Designing an antibody against an ArsR family regulator

The target is an ArsR family transcriptional regulator from Nitratireductor: MNEADIFKALADPTRRQMLERLSGGERNATELREGLAMSQPAVSQHIAVLRGAGLIEEEKSGRQMRYRIRADGMAPVVDWLTRYRGFWPERVERLKTLLREMDQ

The starting antibody Fv, with its heavy and light chains each numbered sequentially, is: VH: EVQLQQSGAELVRPGSSVKISCKGSGYYFLILAINWVKQRPGQGLEWIGQISALFGWTNYNGKFKGKATLTADKSSSTAYMQLSSLTSEDSAVYFCASALHHRGKAEQFWGQGTSVTVSS VL: DIVLTQSPASLTVSLGQRATISCRASESVDDDDNSRLHWYQQKPGQPPKLLIYRASRLLSGIPARFSGSGSRTDFTLTINPVEADDVATYYCQQSSITDTTFGGGTKLEIK

The two are predicted to dock like this:
């Protein structure tokens, strides 16, 4: 949605660690929880925050949900960073084009 | 265009270090992990580790801890792997790789490989 | 430390025939009904190419003559019919949170 939701999602070190795991491939909730000192309901709440901020997407696989980074959802993070450093508008457009081609 | 371009072949002496590079295109380099894979001549594949450039997170195969060091430069969209204390066992082709998934479609991107030859 | 054992180590078939390659894991690679096992093709001088992910899902752009099956510890890659372009080495790969391992490879040749 907007910058505020993204920054709120990224403010938590646990959610950043979950994103790190997802950068290595898709995971289910158990895999995202592995080695974290927290309950499954707490993990589910963090997942909901990441999904609500548009940073991850889910796919139902049997009885489980699998999660992965939403590539176009990360674009506002890069765009915000480039606003302070000169920017990447061309690179963002290249990614948007690639994603559209993959949807065809 | 999504490509991973690796640095050229290296001929190095035992006991030395070598640093090879993997340059990505586009900003997806920042958000997706870059994986490194070793392949010795005539042999199979071994996963070395991965790095996420955006946050600097690394994960290593335990066999390569102390042998390989993964770094990344966000401004140049380049990942690096340094191999230390080289022996003949380190002579191999090294690949970098990454993946992109979107709406049930998946694509992998592989570098062309970098040959490292350790000879005395 | 999940060990993947491929068989056979090499396989020779005639054009148009079926090739079957087996991968056995030392422990289950399943996550409920999702197998974290993938198949790659590698031709000499080239990087590996992903064919099948999660045991049976064909990657976009890969011909339908490639298929994968299996669960838990026993997996199969099938090529039917085999074409000349399929001469390569095939690897299975498992992906856990903490580690990734490959099988030893199966070399496919045409008589």
């Amino acid at each position: 949605m907007n910058e505020a939701d993204i920054f709120k999602a990224l403010a938590d070190p646990t959610r950043r660690q979950m994103l790190e795991r997802l950068s290595g491939g898709e995971r289910n909730a158990t895999e995202l929880r592995e080695g974290l000192a927290m309950s499954q309901p707490a993990v589910s709440q963090h997942i909901a925050v990441l999904r609500g901020a548009g940073l991850i997407e889910e796919e139902k696989s049997g009885r489980q949900m699998r999660y992965r980074i939403r590539a176009d959802g990360m674009a506002p993070v890069v765009d915000w960073l480039t606003r302070y450093r000169g920017f990447w508008p061309e690179r963002v457009e290249r990614l948007k084009t690639l994603l559209r081609e993959m949807d065809q | 265009e999504v490509q991973l371009q690796q640095s050229g072949a290296e001929l190095v002496r035992p006991g030395s270090s070598v640093k090879i590079s993997c340059k990505g295109s586009g900003y997806y380099f920042l958000i997706l992990a870059i994986n490194w894979v070793k392949q010795r001549p005539g042999q199979g594949l071994e996963w070395i580790g991965q790095i996420s450039a955006l946050f600097g997170w690394t994960n290593y195969n335990g066999k390569f801890k102390g042998k390989a060091t993964l770094t990344a430069d966000k401004s140049s969209s380049t990942a690096y792997m340094q191999l230390s204390s080289l022996t003949s066992e380190d002579s191999a082709v090294y690949f970098c790789a990454s993946a992109l998934h979107h709406r049930g479609k998946a694509e992998q991107f592989w570098g062309q490989g970098t040959s490292v030859t350790v000879s005395s | 430390d999940i060990v993947l054992t491929q068989s056979p180590a090499s396989l020779t078939v005639s054009l148009g025939q079926r090739a079957t390659i087996s991968c056995r894991a030392s422990e289950s690679v399943d996550d409920d009904d999702n197998s974290r096992l993938h198949w790659y093709q590698q031709k000499p001088g080239q990087p590996p190419k992903l064919l099948i992910y999660r045991a049976s899902r064909l990657l976009s752009g890969i011909p339908a003559r490639f298929s994968g099956s299996g669960s838990r510890t026993d997996f199969t890659l099938t090529i039917n019919p085999v074409e000349a372009d399929d001469v390569a080495t095939y690897y299975c790969q498992q992906s856990s949170i903490t580690d990734t391992t490959f099988g030893g490879g199966t070399k496919l040749e045409i008589k």

Nothing here was measured, and every structure and outcome is a computer prediction.

What happens when K becomes V at heavy position 105, in CDR-H3? Computed binding stays about level, so the starting design remains the baseline. Heavy K105 lies against target M102 and hydrogen bonds to its backbone, while the shorter valine finds no lasting partner. This link to the target's tail appears dispensable.

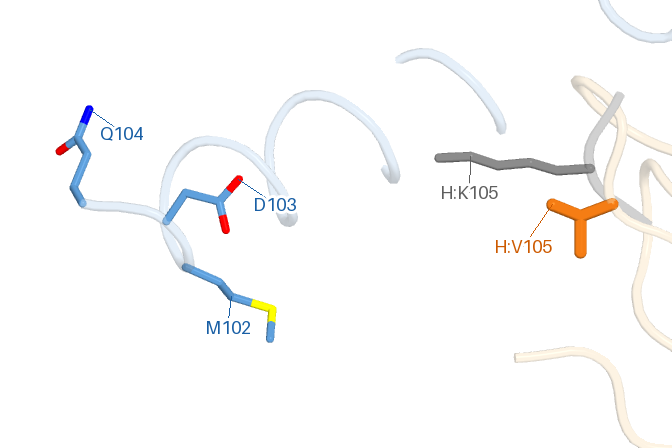
Heavy K to V at position 105 near target M102, D103 and Q104, with the old side chain gray, the new one orange and the target's residues blue. In every panel, a dashed line is a polar contact in that particular model; the discussion ignores those that don't recur across predictions.

How does I to V at heavy position 31, in CDR-H1, compare? The model sees little difference, and the baseline stands. Both side chains rest against target A71 and M74. Valine is a carbon smaller but still branched and nonpolar, which seems enough for this helical patch.

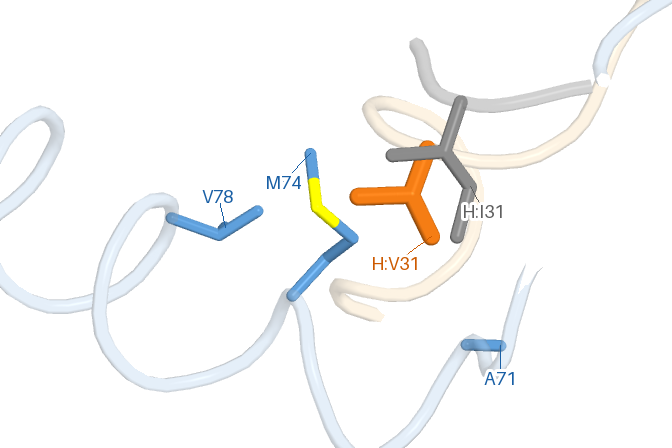
Heavy I to V at position 31, with target A71, M74 and V78.

What about a pair of CDR-L1 swaps, D to E at light position 31 and N to V at light position 34? The design is less likely to bind, by the model, and both are dropped. In the baseline, light D31 hydrogen bonds to target N28 and Q64 and forms a salt bridge with target R66, which light N34 also touches. The variant cannot be placed reliably on the target, so there are no new contacts to explain the loss or single out either swap.

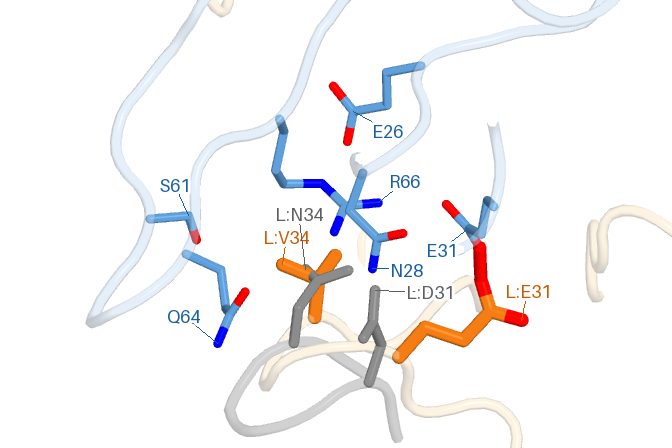
Light D to E at position 31 and N to V at position 34, with target N28, E31, Q64 and R66.

What does A to P at heavy position 99, in CDR-H3, do? Computed binding goes up sharply, and this becomes the baseline. The alanine has no stable contact, whereas proline settles against target G24. The antibody also shifts: heavy A33 now presses on target S23 and heavy H102 takes over from heavy H101 at target R68, while light D31 and N34 loosen their hold on target R66. Glycine leaves room for a close approach, and proline's rigid ring may both fill that room and steady the loop.

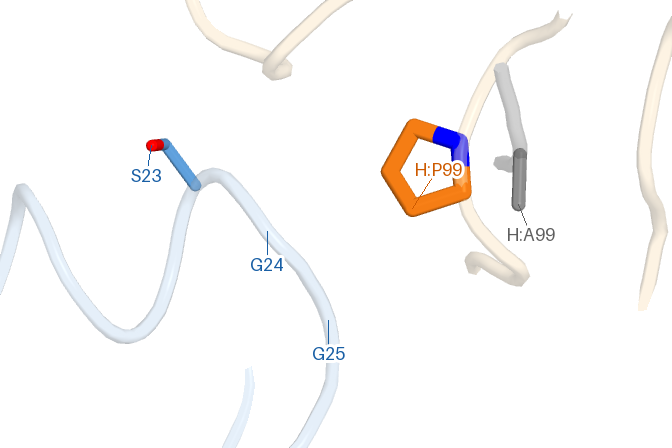
Heavy A to P at position 99, with target S23, G24 and G25.

How does Y to W at heavy position 27, in CDR-H1, fare? Predicted binding hardly moves, so tyrosine stays. Either ring covers target A71, A75 and V78. Tryptophan gives up the hydrogen bond to target D72, and heavy I31 slips off target I69. Covering the nonpolar surface probably matters more than that bond.

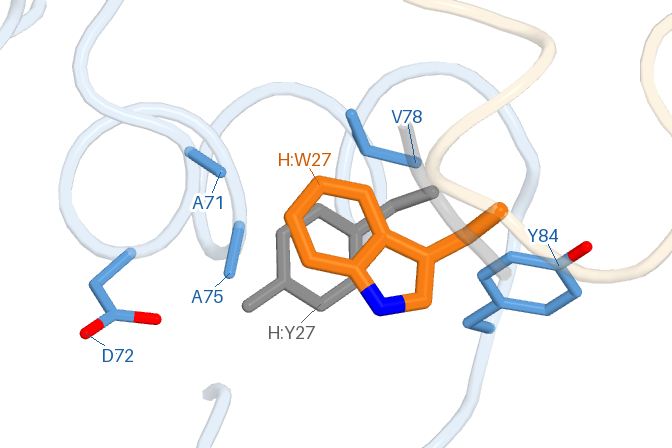
Heavy Y to W at position 27, with target A71, D72, A75 and V78.

What follows from D to Q at light position 33, in CDR-L1? The design is about as likely to bind as before, by the model, and the swap is set aside. The aspartate hydrogen bonds to the backbone of target R63, while glutamine leans on target G62. Neither the charge nor that bond looks essential.

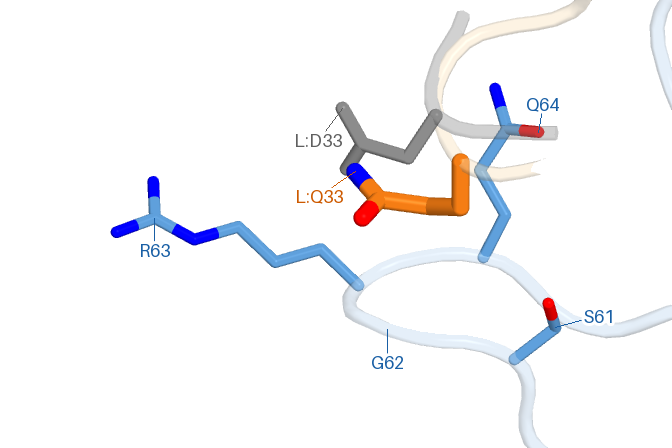
Light D to Q at position 33, with target G62 and R63.

Does it matter if one round combines D to W at light position 31 with S to T at light position 96, in CDR-L3? Computed binding is essentially unchanged, and neither is kept. Tryptophan removes a negative charge beside target E31 and extends to target E34, but loses the hydrogen bond to target N28. These effects may cancel. At light position 96, neither residue holds a persistent contact.

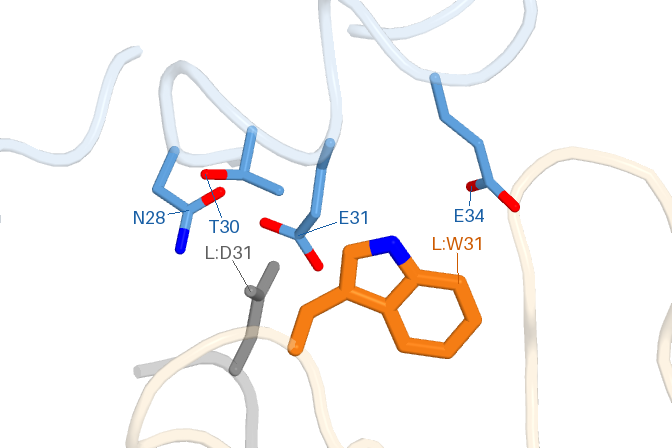
Light D to W at position 31, with target N28, T30, E31 and E34.

What comes of D to G at light position 33 together with N to D at light position 34? By the model, the design is more likely to bind, and both swaps enter the baseline. Light N34 only grazes target R66, but aspartate forms a salt bridge with it. Glycine gives up the bond to the backbone of target R63, and nearby the backbone of light D31 gains one to target N28. Pairing opposite charges is a plausible source of the gain, though glycine's flexibility may contribute and this round cannot separate them.

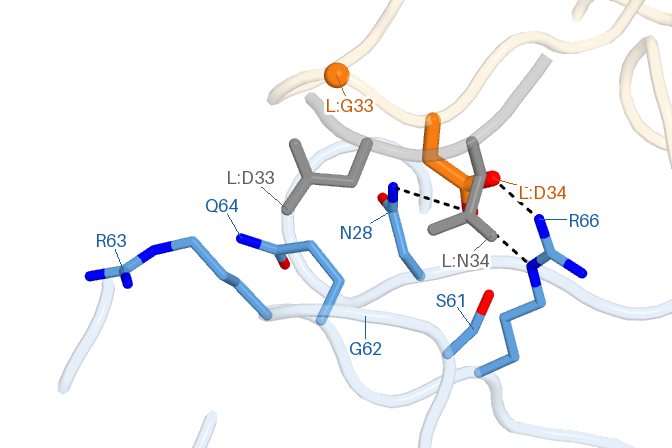
Light D to G at position 33 and N to D at position 34, with target N28, R63 and R66.

What is the effect of S to N at light position 95, in CDR-L3? Computed binding holds steady, and serine remains. Both residues hydrogen bond to target R27 through their own backbone, which probably explains why the side chain makes so little difference.

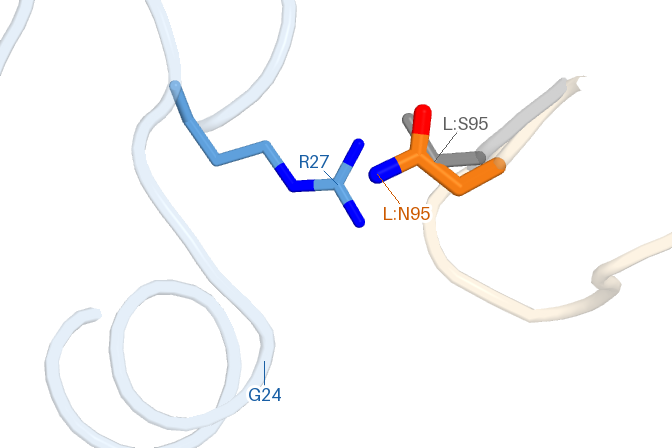
Light S to N at position 95, with target G24 and R27.

And I to N at light position 97, in the same loop? The prediction is much the same, leaving the baseline as it is. Isoleucine lies against target R21, R27 and E31. Asparagine still touches target R21 and hydrogen bonds to target R27, E34 and the backbone of E31, although light S95 loses its bond to target R27. Polar groups bond well with water too, so extra hydrogen bonds need not bring a net gain.

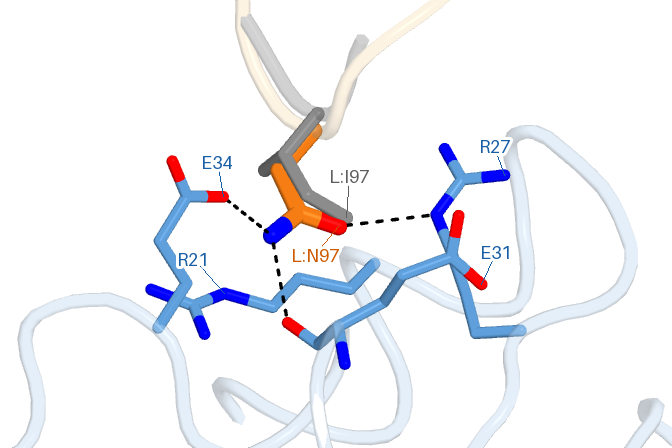
Light I to N at position 97, with target R21, R27, E31 and E34.

Where does L to S at heavy position 54, in CDR-H2, lead when paired with R to K at light position 54, in CDR-L2? Computed binding goes down steeply, and the pair is discarded. The leucine sits against target V78 and L81, which the small, polar serine only brushes. The arginine bonds to the backbone of target E26, forms a salt bridge with target E31 and lies along target R66. Lysine trades these for a salt bridge with target E26. Lost nonpolar contact and a rearranged polar network are both plausible causes.

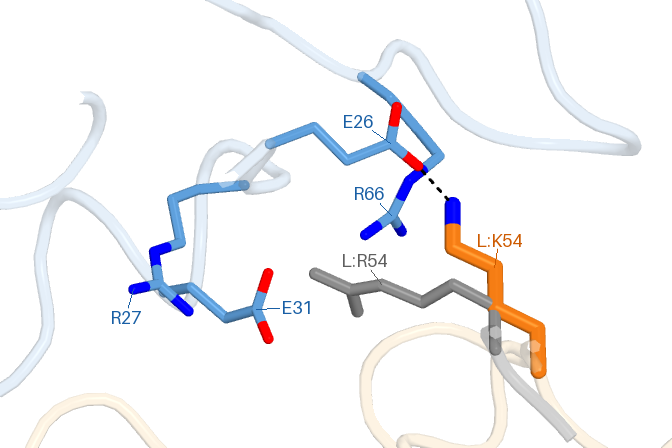
Light R to K at position 54, with target E26, R27, E31 and R66.

What if D becomes K at light position 34? The model makes binding far less likely, so aspartate stays. The salt bridge with target R66 disappears, and lysine makes only glancing contact with target S61. The backbone bond from light D31 to target N28 also goes. With the earlier move away from asparagine, this suggests that negative charge suits the spot beside target R66.

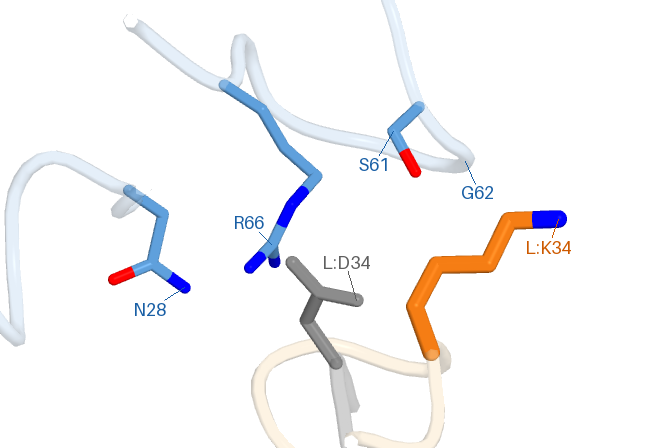
Light D to K at position 34, with target N28, S61 and R66.

How does the design respond to H to S at heavy position 102, in CDR-H3, plus I to L at light position 97? Computed binding goes down, and neither swap is carried forward. The histidine hydrogen bonds to target E26 and R68 and rests against the latter, while serine bonds only to target E26. Leucine keeps the isoleucine's partners and adds target E34. The contacts cast more suspicion on the serine, but a paired swap cannot settle that.

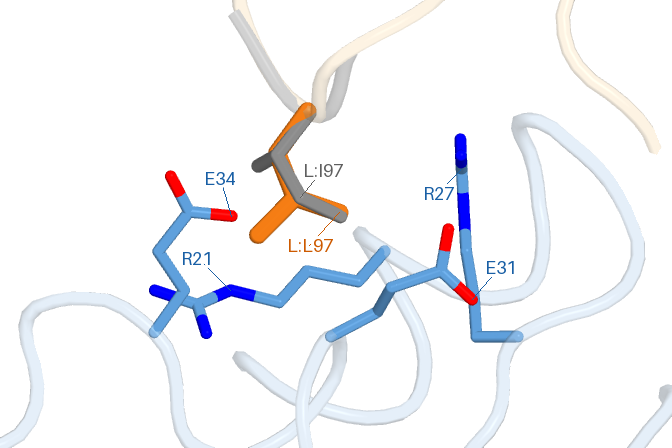
Light I to L at position 97, with target R21, R27, E31 and E34.

What does D to Y at light position 31 bring? Computed binding goes up, giving a new baseline. Tyrosine keeps the backbone bond to target N28 and the contact with target E31, without placing a negative charge beside that glutamate. Elsewhere, heavy Y27 gains a hydrogen bond to target D79, and light R54 a salt bridge with target E26. Relief of repulsion may help, but tryptophan also removed the charge, with no gain in its paired round. Keeping the bond to target N28, or the different baseline, could account for the contrast.

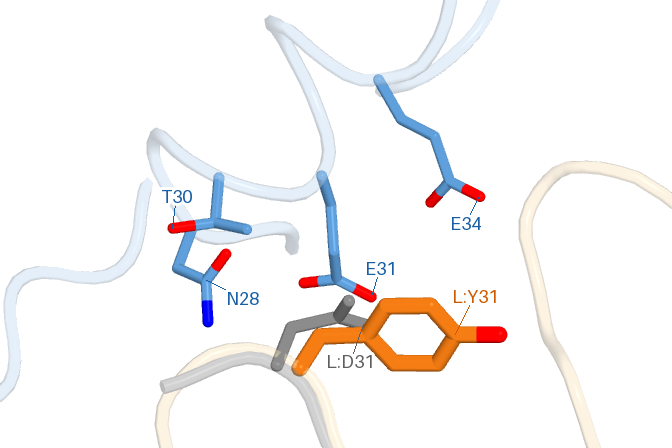
Light D to Y at position 31, with target N28, T30, E31 and E34.

What does H to S at heavy position 102 do alone? The design becomes less likely to bind, by the model, and histidine is retained. Serine again bonds to target E26 but does not reach target R68, suggesting that the ring's contact with that arginine matters. This swap could therefore explain the earlier paired loss, though the leucine's own effect remains unknown.

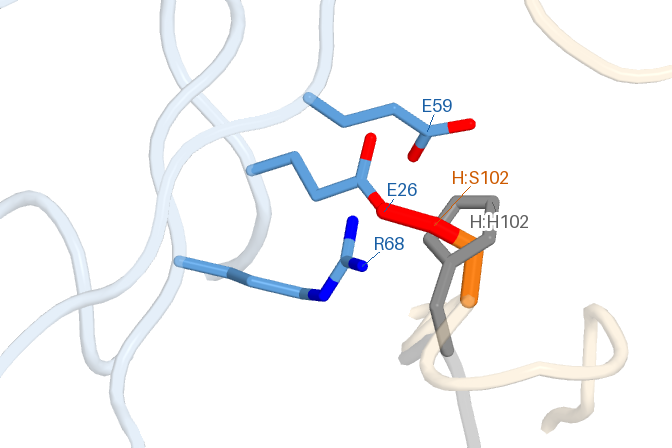
Heavy H to S at position 102, with target E26, E59 and R68.

What about S to E at light position 96? Predicted binding falls a long way, so serine stays. It has only slight contact with target R27, whereas glutamate brings a negative charge close to target E34, and neighboring light S95 loses its backbone bond to target R27. Repulsion is a likely cause, consistent with neutral threonine being tolerated here earlier.

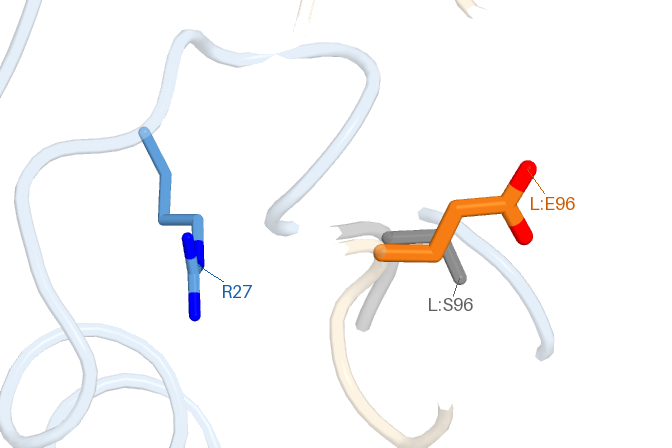
Light S to E at position 96, with target R27.

How does F to Y at heavy position 55, in CDR-H2, turn out? There is a large drop in computed binding, and the baseline is unchanged. Phenylalanine touches target M74, but tyrosine lies against target R16. The antibody shifts, heavy L54 leaves target V78 and L81, and heavy Y27 loses its bond to target D79. The added hydroxyl may be hard to bury in this nonpolar site, displacing the ring and its neighbors.

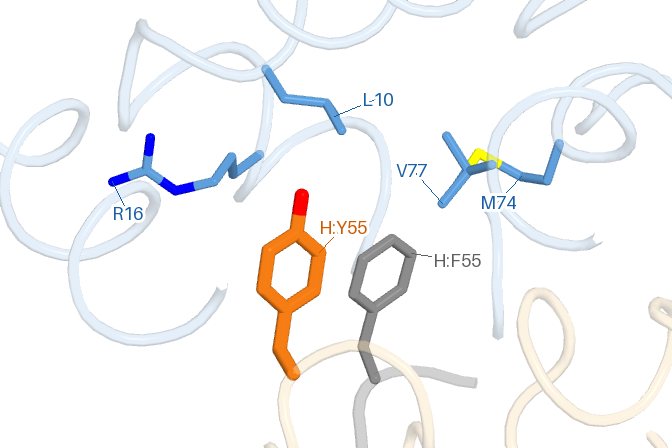
Heavy F to Y at position 55, with target L10, R16, M74 and V77.

What happens with D to K at light position 32, in CDR-L1? Binding is much less likely, by the model, and the swap is not kept. The backbone of light D32 hydrogen bonds to target Q64, while lysine merely rests against it. Light R57 also ends up near the like-charged target R66. The contacts only partly explain so large a loss, but added positive charge may be unwelcome near target R63 and R66.

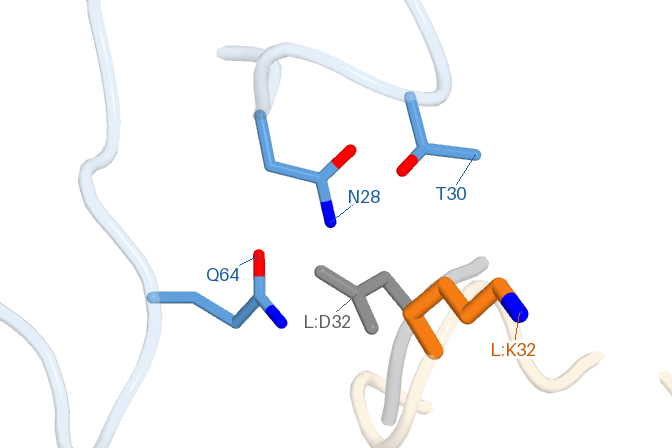
Light D to K at position 32, with target N28, T30 and Q64.

The best design overall carries A to P at heavy position 99 and, in the light chain, D to Y at position 31, D to G at position 33 and N to D at position 34. The model places it confidently and finds it far more likely to bind than the start.

Its sequence is: VH: EVQLQQSGAELVRPGSSVKISCKGSGYYFLILAINWVKQRPGQGLEWIGQISALFGWTNYNGKFKGKATLTADKSSSTAYMQLSSLTSEDSAVYFCASPLHHRGKAEQFWGQGTSVTVSS VL: DIVLTQSPASLTVSLGQRATISCRASESVDYDGDSRLHWYQQKPGQPPKLLIYRASRLLSGIPARFSGSGSRTDFTLTINPVEADDVATYYCQQSSITDTTFGGGTKLEIK

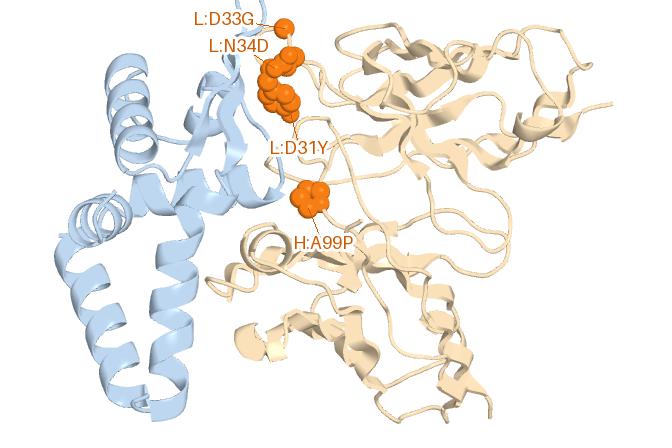
The whole final complex, with the target pale blue, the antibody pale orange and the side chains that differ from the start as orange spheres.

For this target, the predictions favor nonpolar cover over the helical surface of A71, M74, A75, V78 and L81. That means an aromatic ring at heavy 27, a branched side chain at heavy 31, phenylalanine at heavy 55 and probably leucine at heavy 54. They favor proline at heavy 99 against target G24, and histidine at heavy 102 spanning target E26 and R68. Heavy W57, against target R16, L19 and E20, and the backbone bond from heavy A33 to target S23 persist but are untested.

On the charged surface facing the light chain, the predictions favor aspartate at light 34 for target R66, with glycine beside it at light 33, aspartate at light 32 near target Q64, and neutral tyrosine at light 31 against target E31. Light 95 and 97 each tolerate asparagine. The changes to avoid, by the model, are positive charge at light 32 or 34, negative charge at light 96, a hydroxyl on the ring at heavy 55, serine at heavy 102, and serine at heavy 54 combined with lysine at light 54.